# Mutations in a minibinder modelled against bacterial ribosomal protein uL29

The starting design was an 89-residue helical minibinder that lay with its first and fourth helices against uL29, a protein of the bacterial large ribosomal subunit. All structures and effects described here came from computation rather than experiment.

Target sequence: MPEKTKSTRSANAYAARQNKEAEKLRNLSDAELLHRQRELNDQLFRLKFQLKMGQTESLKKIRGLRKDIARARTLARGRALGFEPAPEQKA

Starting binder sequence: SLEDYKELAREAVAMARRAVERKLPKGEARELARKIEGAGEYVVEAKARGISESETVREALRRVGATDSQKDTITKFADMLLARLSDLD

At one end of the interface, binder Asp4, Glu7 and Glu11 formed salt bridges with a basic stretch of target helix comprising Arg63, Lys67 and Arg71, and binder Ser1 hydrogen-bonded to Arg63. Binder Leu8, Arg84, Asp87 and Leu88 lay along the same helix.

At the other end, target Phe83 projected from a loop and was surrounded by binder Met15, Ala16, Ala19, Thr73, Lys76, Phe77 and Met80. Binder Arg22 and Lys23 hydrogen-bonded to the loop's backbone, and binder Arg18 paired with target Glu84.

Each design was made from, and compared with, the best one so far, called the working design.

## 1. Glu7Arg and Lys76Arg

Scoring Glu7Arg with Lys76Arg suggested much poorer binding, and no reliable pose was obtained. In helix 1, Glu7 had bridged target Lys67 and Arg71, while in helix 4, Lys76 had rested against target Leu81 and Phe83. Reversing the charge beside two basic residues plausibly caused repulsion, although the two mutations were not tested separately.

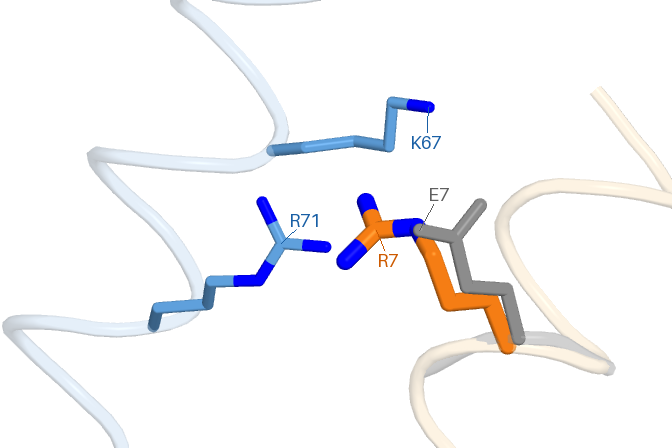
Glu7Arg near target Lys67 and Arg71, with the variant laid onto the earlier pose, the old side chain in gray, the new one in orange and target residues in blue. The close-ups each come from a single predicted structure, whose polar contacts are dashed; a bond that most other predictions lack is treated as absent in the text.

## 2. Glu7Gln and Glu11Asp

Under Glu7Gln and Glu11Asp, predicted affinity fell sharply. Both glutamates had paired with target Arg71, and Glu7 also with Lys67, but the variant could not be placed on the target with confidence. Glutamine lacks the charge and aspartate has a shorter reach, so together they may have left Arg71 without a partner.

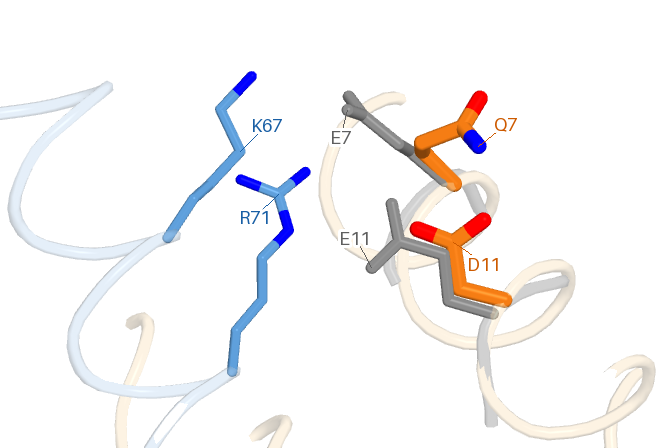
Glu7Gln and Glu11Asp near target Lys67 and Arg71, with the variant superposed on the earlier pose.

## 3. Arg84Ala

If Arg84Ala were made, binding would probably be improved. This helix 4 arginine had packed against and hydrogen-bonded to target Thr74, but it also pressed its positive charge against target Arg71. Alanine still touched Thr74, while binder Leu8 gained packing on target Ala70 and binder Glu11 on Arg71. Relief from repulsion and crowding apparently outweighed the lost hydrogen bond. This variant became the working design.

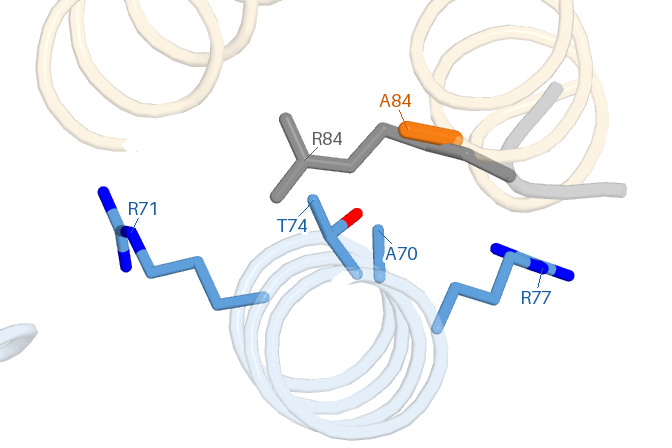
Arg84Ala with target Ala70, Arg71, Thr74 and Arg77.

## 4. Ala12Met

Ala12Met yielded a binder predicted to grip the target far less firmly than the working design. Ala12, in helix 1, had made no persistent target contact. Methionine reached target Thr74, but binder Met80 and Ala84 lost their contacts with that residue, and binder Phe77 came away from target Phe83. The added bulk seemed to displace helix 4.

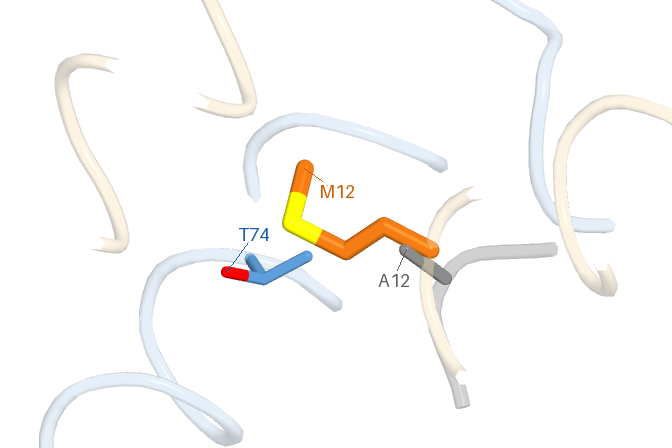
Ala12Met beside target Thr74.

## 5. Ala12Leu and Leu88Ile

Scoring Ala12Leu with Leu88Ile pointed to much weaker binding. Leu12 reached target Thr74, as methionine had. Near the end of helix 4, Leu88 had packed against target Arg66 and Lys67, whereas isoleucine only grazed them and Ala70. Binder Ser1 and Asp4 also lost their bonds to target Arg63. The result was consistent with limited room at position 12, though either mutation could have contributed.

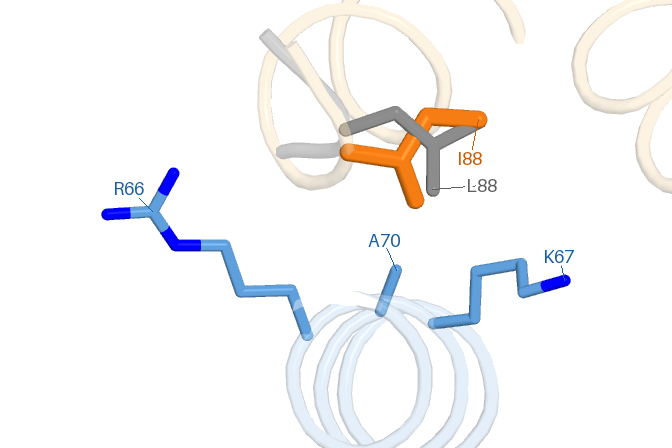
Leu88Ile with target Arg66, Lys67 and Ala70, showing the old binder laid onto the new pose.

## 6. Ala16His

Under Ala16His, computed affinity dropped steeply. Histidine touched target Phe83, as alanine had, but binder Thr73 and Phe77 lost contact with that ring, and binder Lys23 lost its hydrogen bond to the backbone of target Gly82. A larger, more polar side chain probably intruded on the space that Phe83 occupied between the two helices.

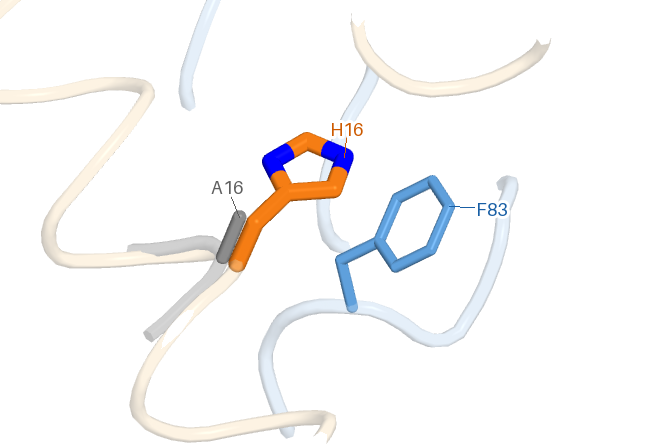
Ala16His against target Phe83.

## 7. Asp4Glu and Ala83Val

If Asp4Glu and Ala83Val were made, binding would probably be compromised. Asp4 had formed salt bridges with target Arg63 and Lys67, which the longer glutamate scarcely reached. In helix 4, valine packed against target Arg77 just as alanine had. Binder Ser1, Met80 and Leu88 lost contacts with target Arg63, Thr74 and Arg66, respectively. Keeping the charge did not preserve the salt bridges, although the valine may have shared responsibility.

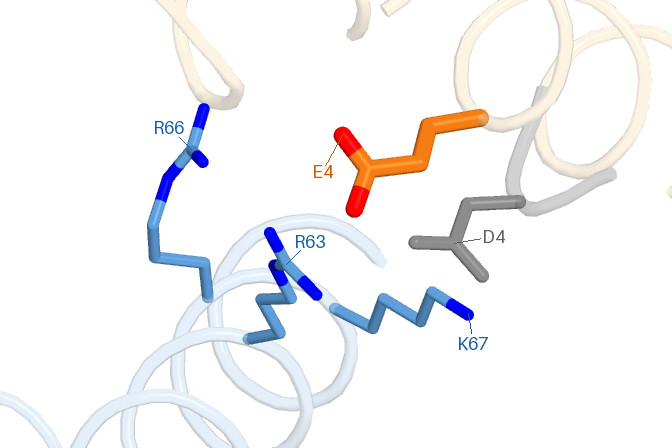
Asp4Glu with target Arg63, Arg66 and Lys67.

## 8. Glu7Asp

Glu7Asp yielded a binder expected to hold the target about as firmly as the working design. The shorter acid kept the salt bridge to target Lys67 and gave up the one to Arg71. That second bridge appeared dispensable, perhaps because binder Glu11 still paired with Arg71. With no clear gain, Glu7 was retained.

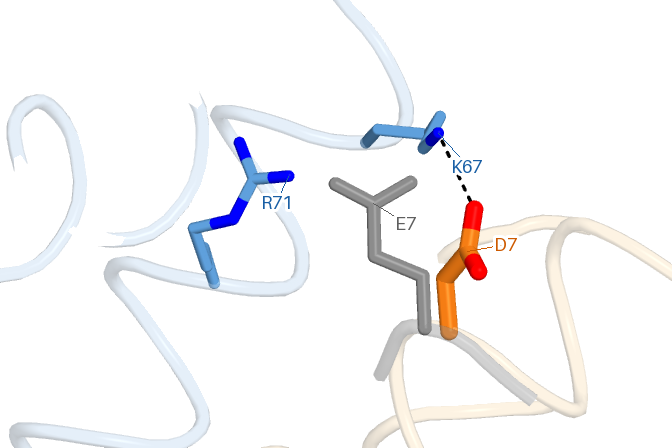
Glu7Asp with target Lys67 and Arg71.

## 9. Lys23Tyr and Met80Tyr

Scoring Lys23Tyr with Met80Tyr suggested poorer binding. Tyr23 made no lasting contact in place of the lysine's hydrogen bond to target Gly82. Tyr80 kept the methionine's packing on target Thr74, Arg77, Leu81 and Phe83, and added Gly78 and a hydrogen bond to the Thr74 backbone.

Binder Leu8 and Lys76 also gained contacts, but binder Ser1 and Asp4 lost their bonds to target Arg63, and binder Arg22 lost its bond to the Phe83 backbone. The local gains seemed to come at the expense of both ends of the interface.

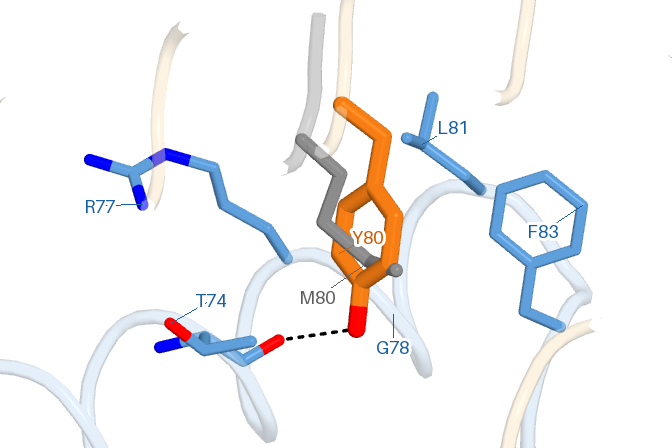
Met80Tyr among target Thr74, Arg77, Gly78, Leu81 and Phe83.

## 10. Gly38Ala and Leu88Ala

Under Gly38Ala and Leu88Ala, predicted affinity rose. Position 38, in helix 2, had no steady target contact before or after, though alanine generally stabilizes a helix better than glycine. Ala88 only brushed target Arg66 and Ala70, giving up the leucine's packing on Arg66 and Lys67. Binder Asp4 gained packing on target Arg63, while binder Ala84 lost contact with target Thr74.

The gain could have reflected a steadier fold, better seating against the basic stretch, or both. The two mutations joined Arg84Ala in the working design.

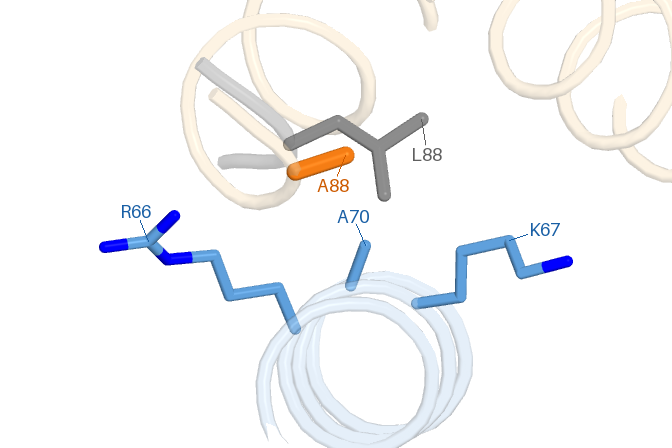
Leu88Ala with target Arg66, Lys67 and Ala70.

## 11. Met80Trp

If Met80Trp were made, binding would probably be severely impaired. In the working design, Met80 packed against target Thr74, Leu81 and Phe83. Tryptophan added Arg77, Gly78 and a hydrogen bond to the Thr74 backbone, and binder Ala84 regained Thr74. However, binder Ser1 and Asp4 let go of target Arg63, suggesting that the large ring shifted the binder and loosened a distant anchor.

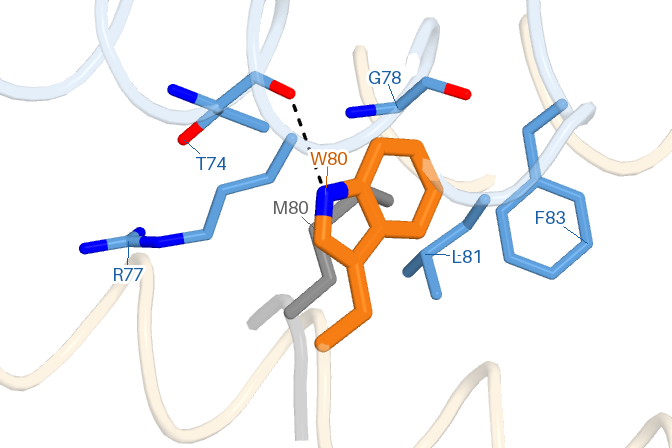
Met80Trp among target Thr74, Arg77, Gly78, Leu81 and Phe83.

## 12. Met15Phe and Ala16Ile

Met15Phe with Ala16Ile yielded a binder predicted to grip far less firmly, with no dependable pose. Met15 had spanned target Thr74, Leu75, Phe83 and Glu84, and Ala16 had touched Phe83. A rigid ring beside a branched side chain may have overfilled this region of helix 1, in keeping with the result for Ala16His.

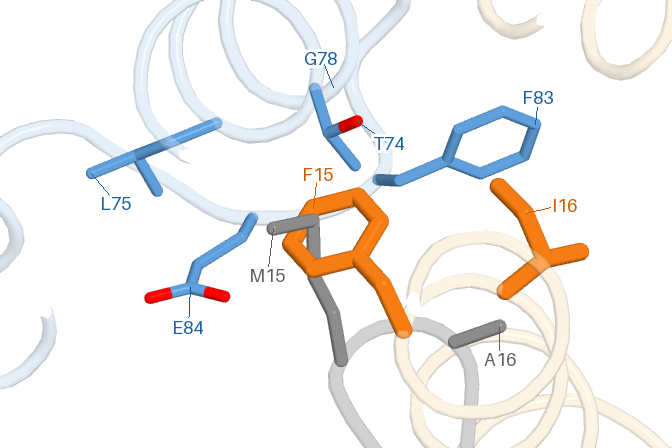
Met15Phe and Ala16Ile with target Thr74, Leu75, Gly78, Phe83 and Glu84.

## 13. Arg18Ile

Scoring Arg18Ile indicated much poorer binding. Arg18, in helix 1, had formed a salt bridge with target Glu84 while lying near the like charge of target Arg26. Isoleucine engaged neither, and binder Ala16 and Arg22 lost their contacts with target Phe83. Unlike the arginine at binder position 84, this one seemed worth its repulsion, probably because the salt bridge helped hold the target loop in place.

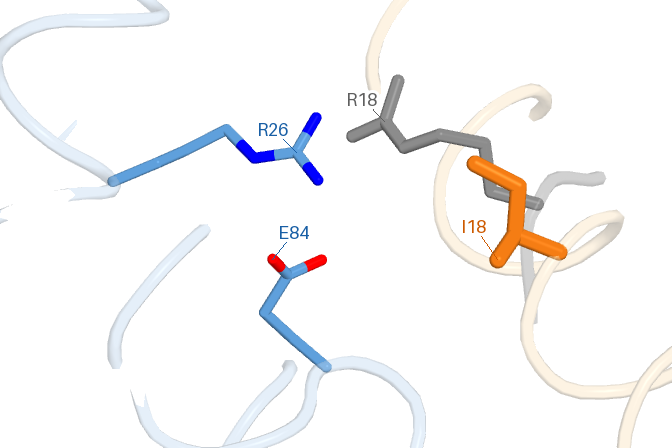
Arg18Ile with target Arg26 and Glu84.

## 14. Leu8Arg and Ala19Gly

Under Leu8Arg and Ala19Gly, modelled affinity declined greatly. Leu8 had packed on target Ala70, whereas arginine brought a positive charge close to target Arg71. Gly19 kept little of the alanine's contact with target Phe83. Binder Met15 and Ala84 each gained a contact, but binder Ser1 lost its bond to target Arg63, and binder Asp4 its packing on Arg63 and Lys67. Repulsion, lost packing and a more flexible helix 1 were all plausible causes.

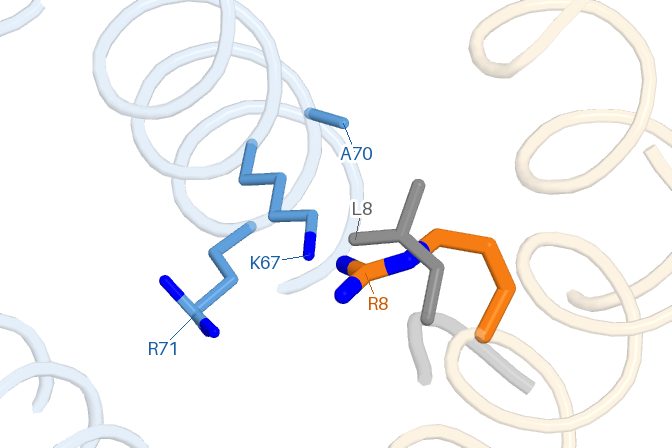
Leu8Arg with target Lys67, Ala70 and Arg71.

## 15. Leu8Phe and Asp89Glu

If Leu8Phe and Asp89Glu were made, binding would probably be weakened. Phe8 extended the leucine's packing from target Ala70 to Lys67 and Arg71, and binder Ala84 regained target Thr74. At the binder's C terminus, Glu89 hardly touched target Arg66, with which Asp89 had made a backbone hydrogen bond. Binder Ser1 and Asp4 again lost target Arg63. The broader packing apparently failed to offset the lost polar contacts.

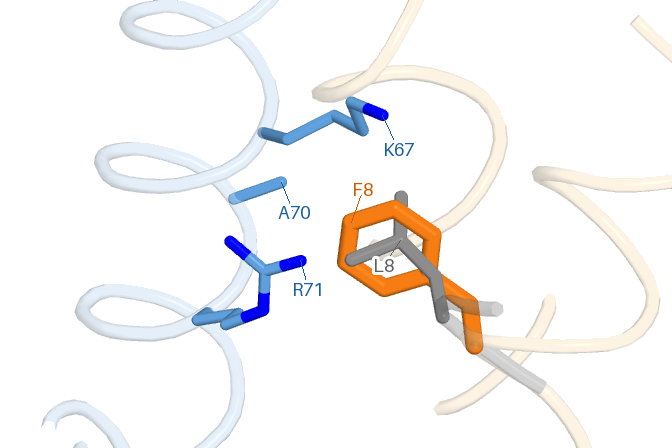
Leu8Phe with target Lys67, Ala70 and Arg71.

## 16. Ala88Ser

Ala88Ser yielded a binder predicted to grip about as firmly as the working design. Serine, like alanine, made only glancing contact with target Arg66 and Ala70, so this peripheral position seemed indifferent to an added hydroxyl. Ala88 was retained.

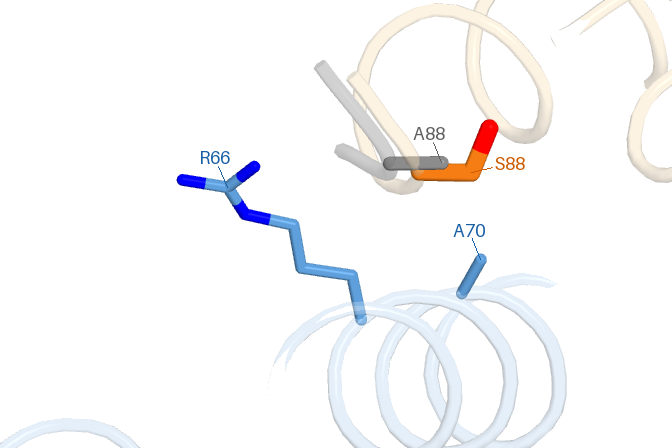
Ala88Ser with target Arg66 and Ala70.

## 17. Met80Phe

Scoring Met80Phe suggested much weaker binding. Phenylalanine added target Arg77 and Gly78 to the methionine's contacts, and binder Ala84 regained target Thr74, but binder Ser1 and Asp4 lost target Arg63. All three designs with an aromatic residue at position 80 shared this loss, which implied that flexible methionine fitted the site without disturbing the wider pose.

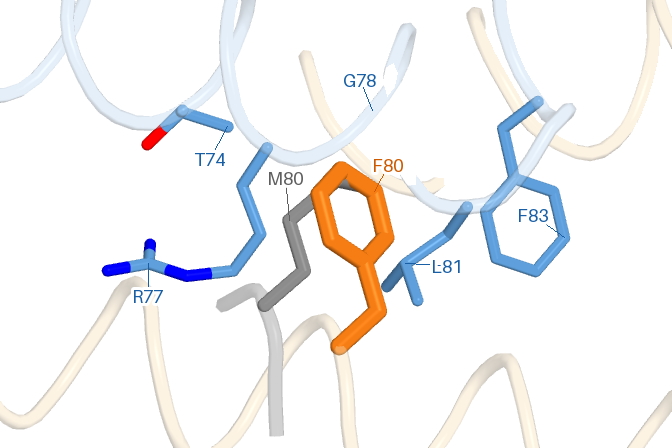
Met80Phe among target Thr74, Arg77, Gly78, Leu81 and Phe83.

## 18. Met15Asp

Under Met15Asp, expected affinity fell drastically, and the model found no convincing pose. Methionine had lain across target Thr74, Leu75, Phe83 and Glu84. A short, charged side chain would probably forfeit that packing and put an acid in a largely nonpolar site next to Glu84.

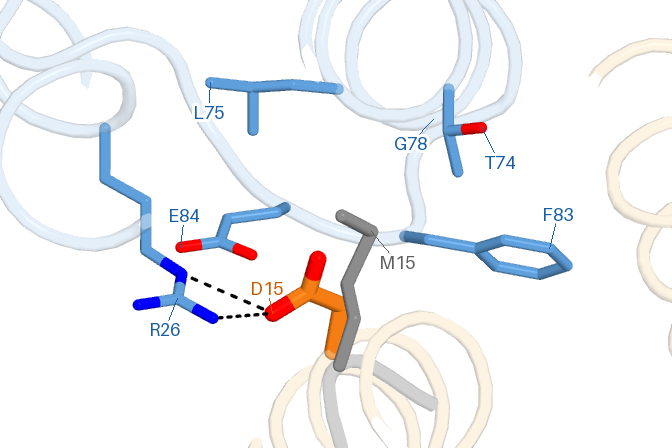
Met15Asp with target Arg26, Thr74, Leu75, Gly78, Phe83 and Glu84.

## 19. Leu8Gln and Arg10Leu

If Leu8Gln and Arg10Leu were made, binding would probably be badly compromised. The variant had no well-defined pose. Leu8 had supplied nonpolar contact with target Ala70, for which glutamine is less suited. Arg10 had made no steady target contact, so any effect of replacing it was not explained by the interface.

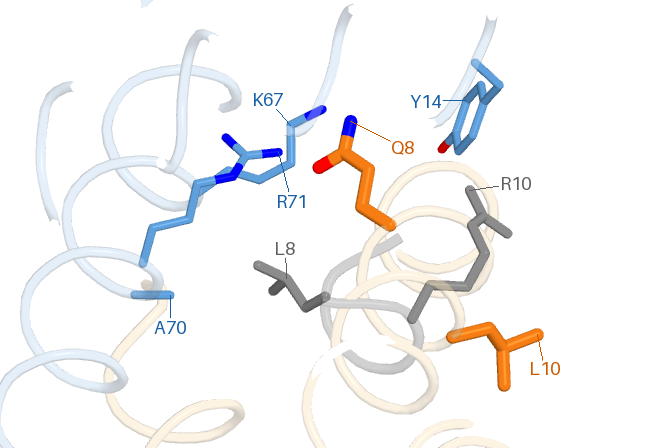
Leu8Gln and Arg10Leu near target Tyr14, Lys67, Ala70 and Arg71, with the variant superposed on the earlier pose.

## The final design and the target's preferences

The best design overall was design 10, which carried Gly38Ala, Arg84Ala and Leu88Ala. It was predicted to bind far better than the starting design, with a confidently modelled interface.

Final binder sequence: SLEDYKELAREAVAMARRAVERKLPKGEARELARKIEAAGEYVVEAKARGISESETVREALRRVGATDSQKDTITKFADMLLAALSDAD

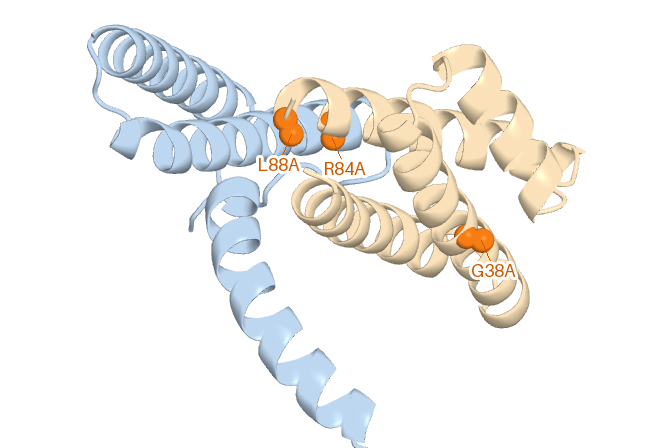
The final complex, with the target in pale blue, the binder in pale orange and the side chains that differ from the start as orange spheres.

Along the target's basic helix, the predictions favored acidic binder residues: Asp4 for Arg63 and Lys67, glutamate or aspartate at position 7 for Lys67, and Glu11 for Arg71. Binder Asp87 also paired with target Arg73 and Arg77, although it was never varied. Leucine was preferred at position 8, alanine over arginine at 84, and a small residue sufficed at 88.

Around target Phe83, the predictions favored flexible, nonpolar methionines at binder positions 15 and 80 and alanines at 16 and 19, with alanine also at nearby position 12. Binder Arg18 was favored opposite target Glu84, while Arg22 and Lys23 held the loop's backbone. The preferences at positions 4, 8, 11, 19 and 23, and the sufficiency of a small residue at 88, rested on paired mutations and were less certain.

The predictions argued against positive charge near target Arg71, added bulk at binder positions 12 and 16, an acid at 15 and aromatic rings at 80. Larger side chains often gained local contacts while losing others, especially with target Arg63, so the favored designs kept the basic helix and the Phe83 loop engaged at the same time.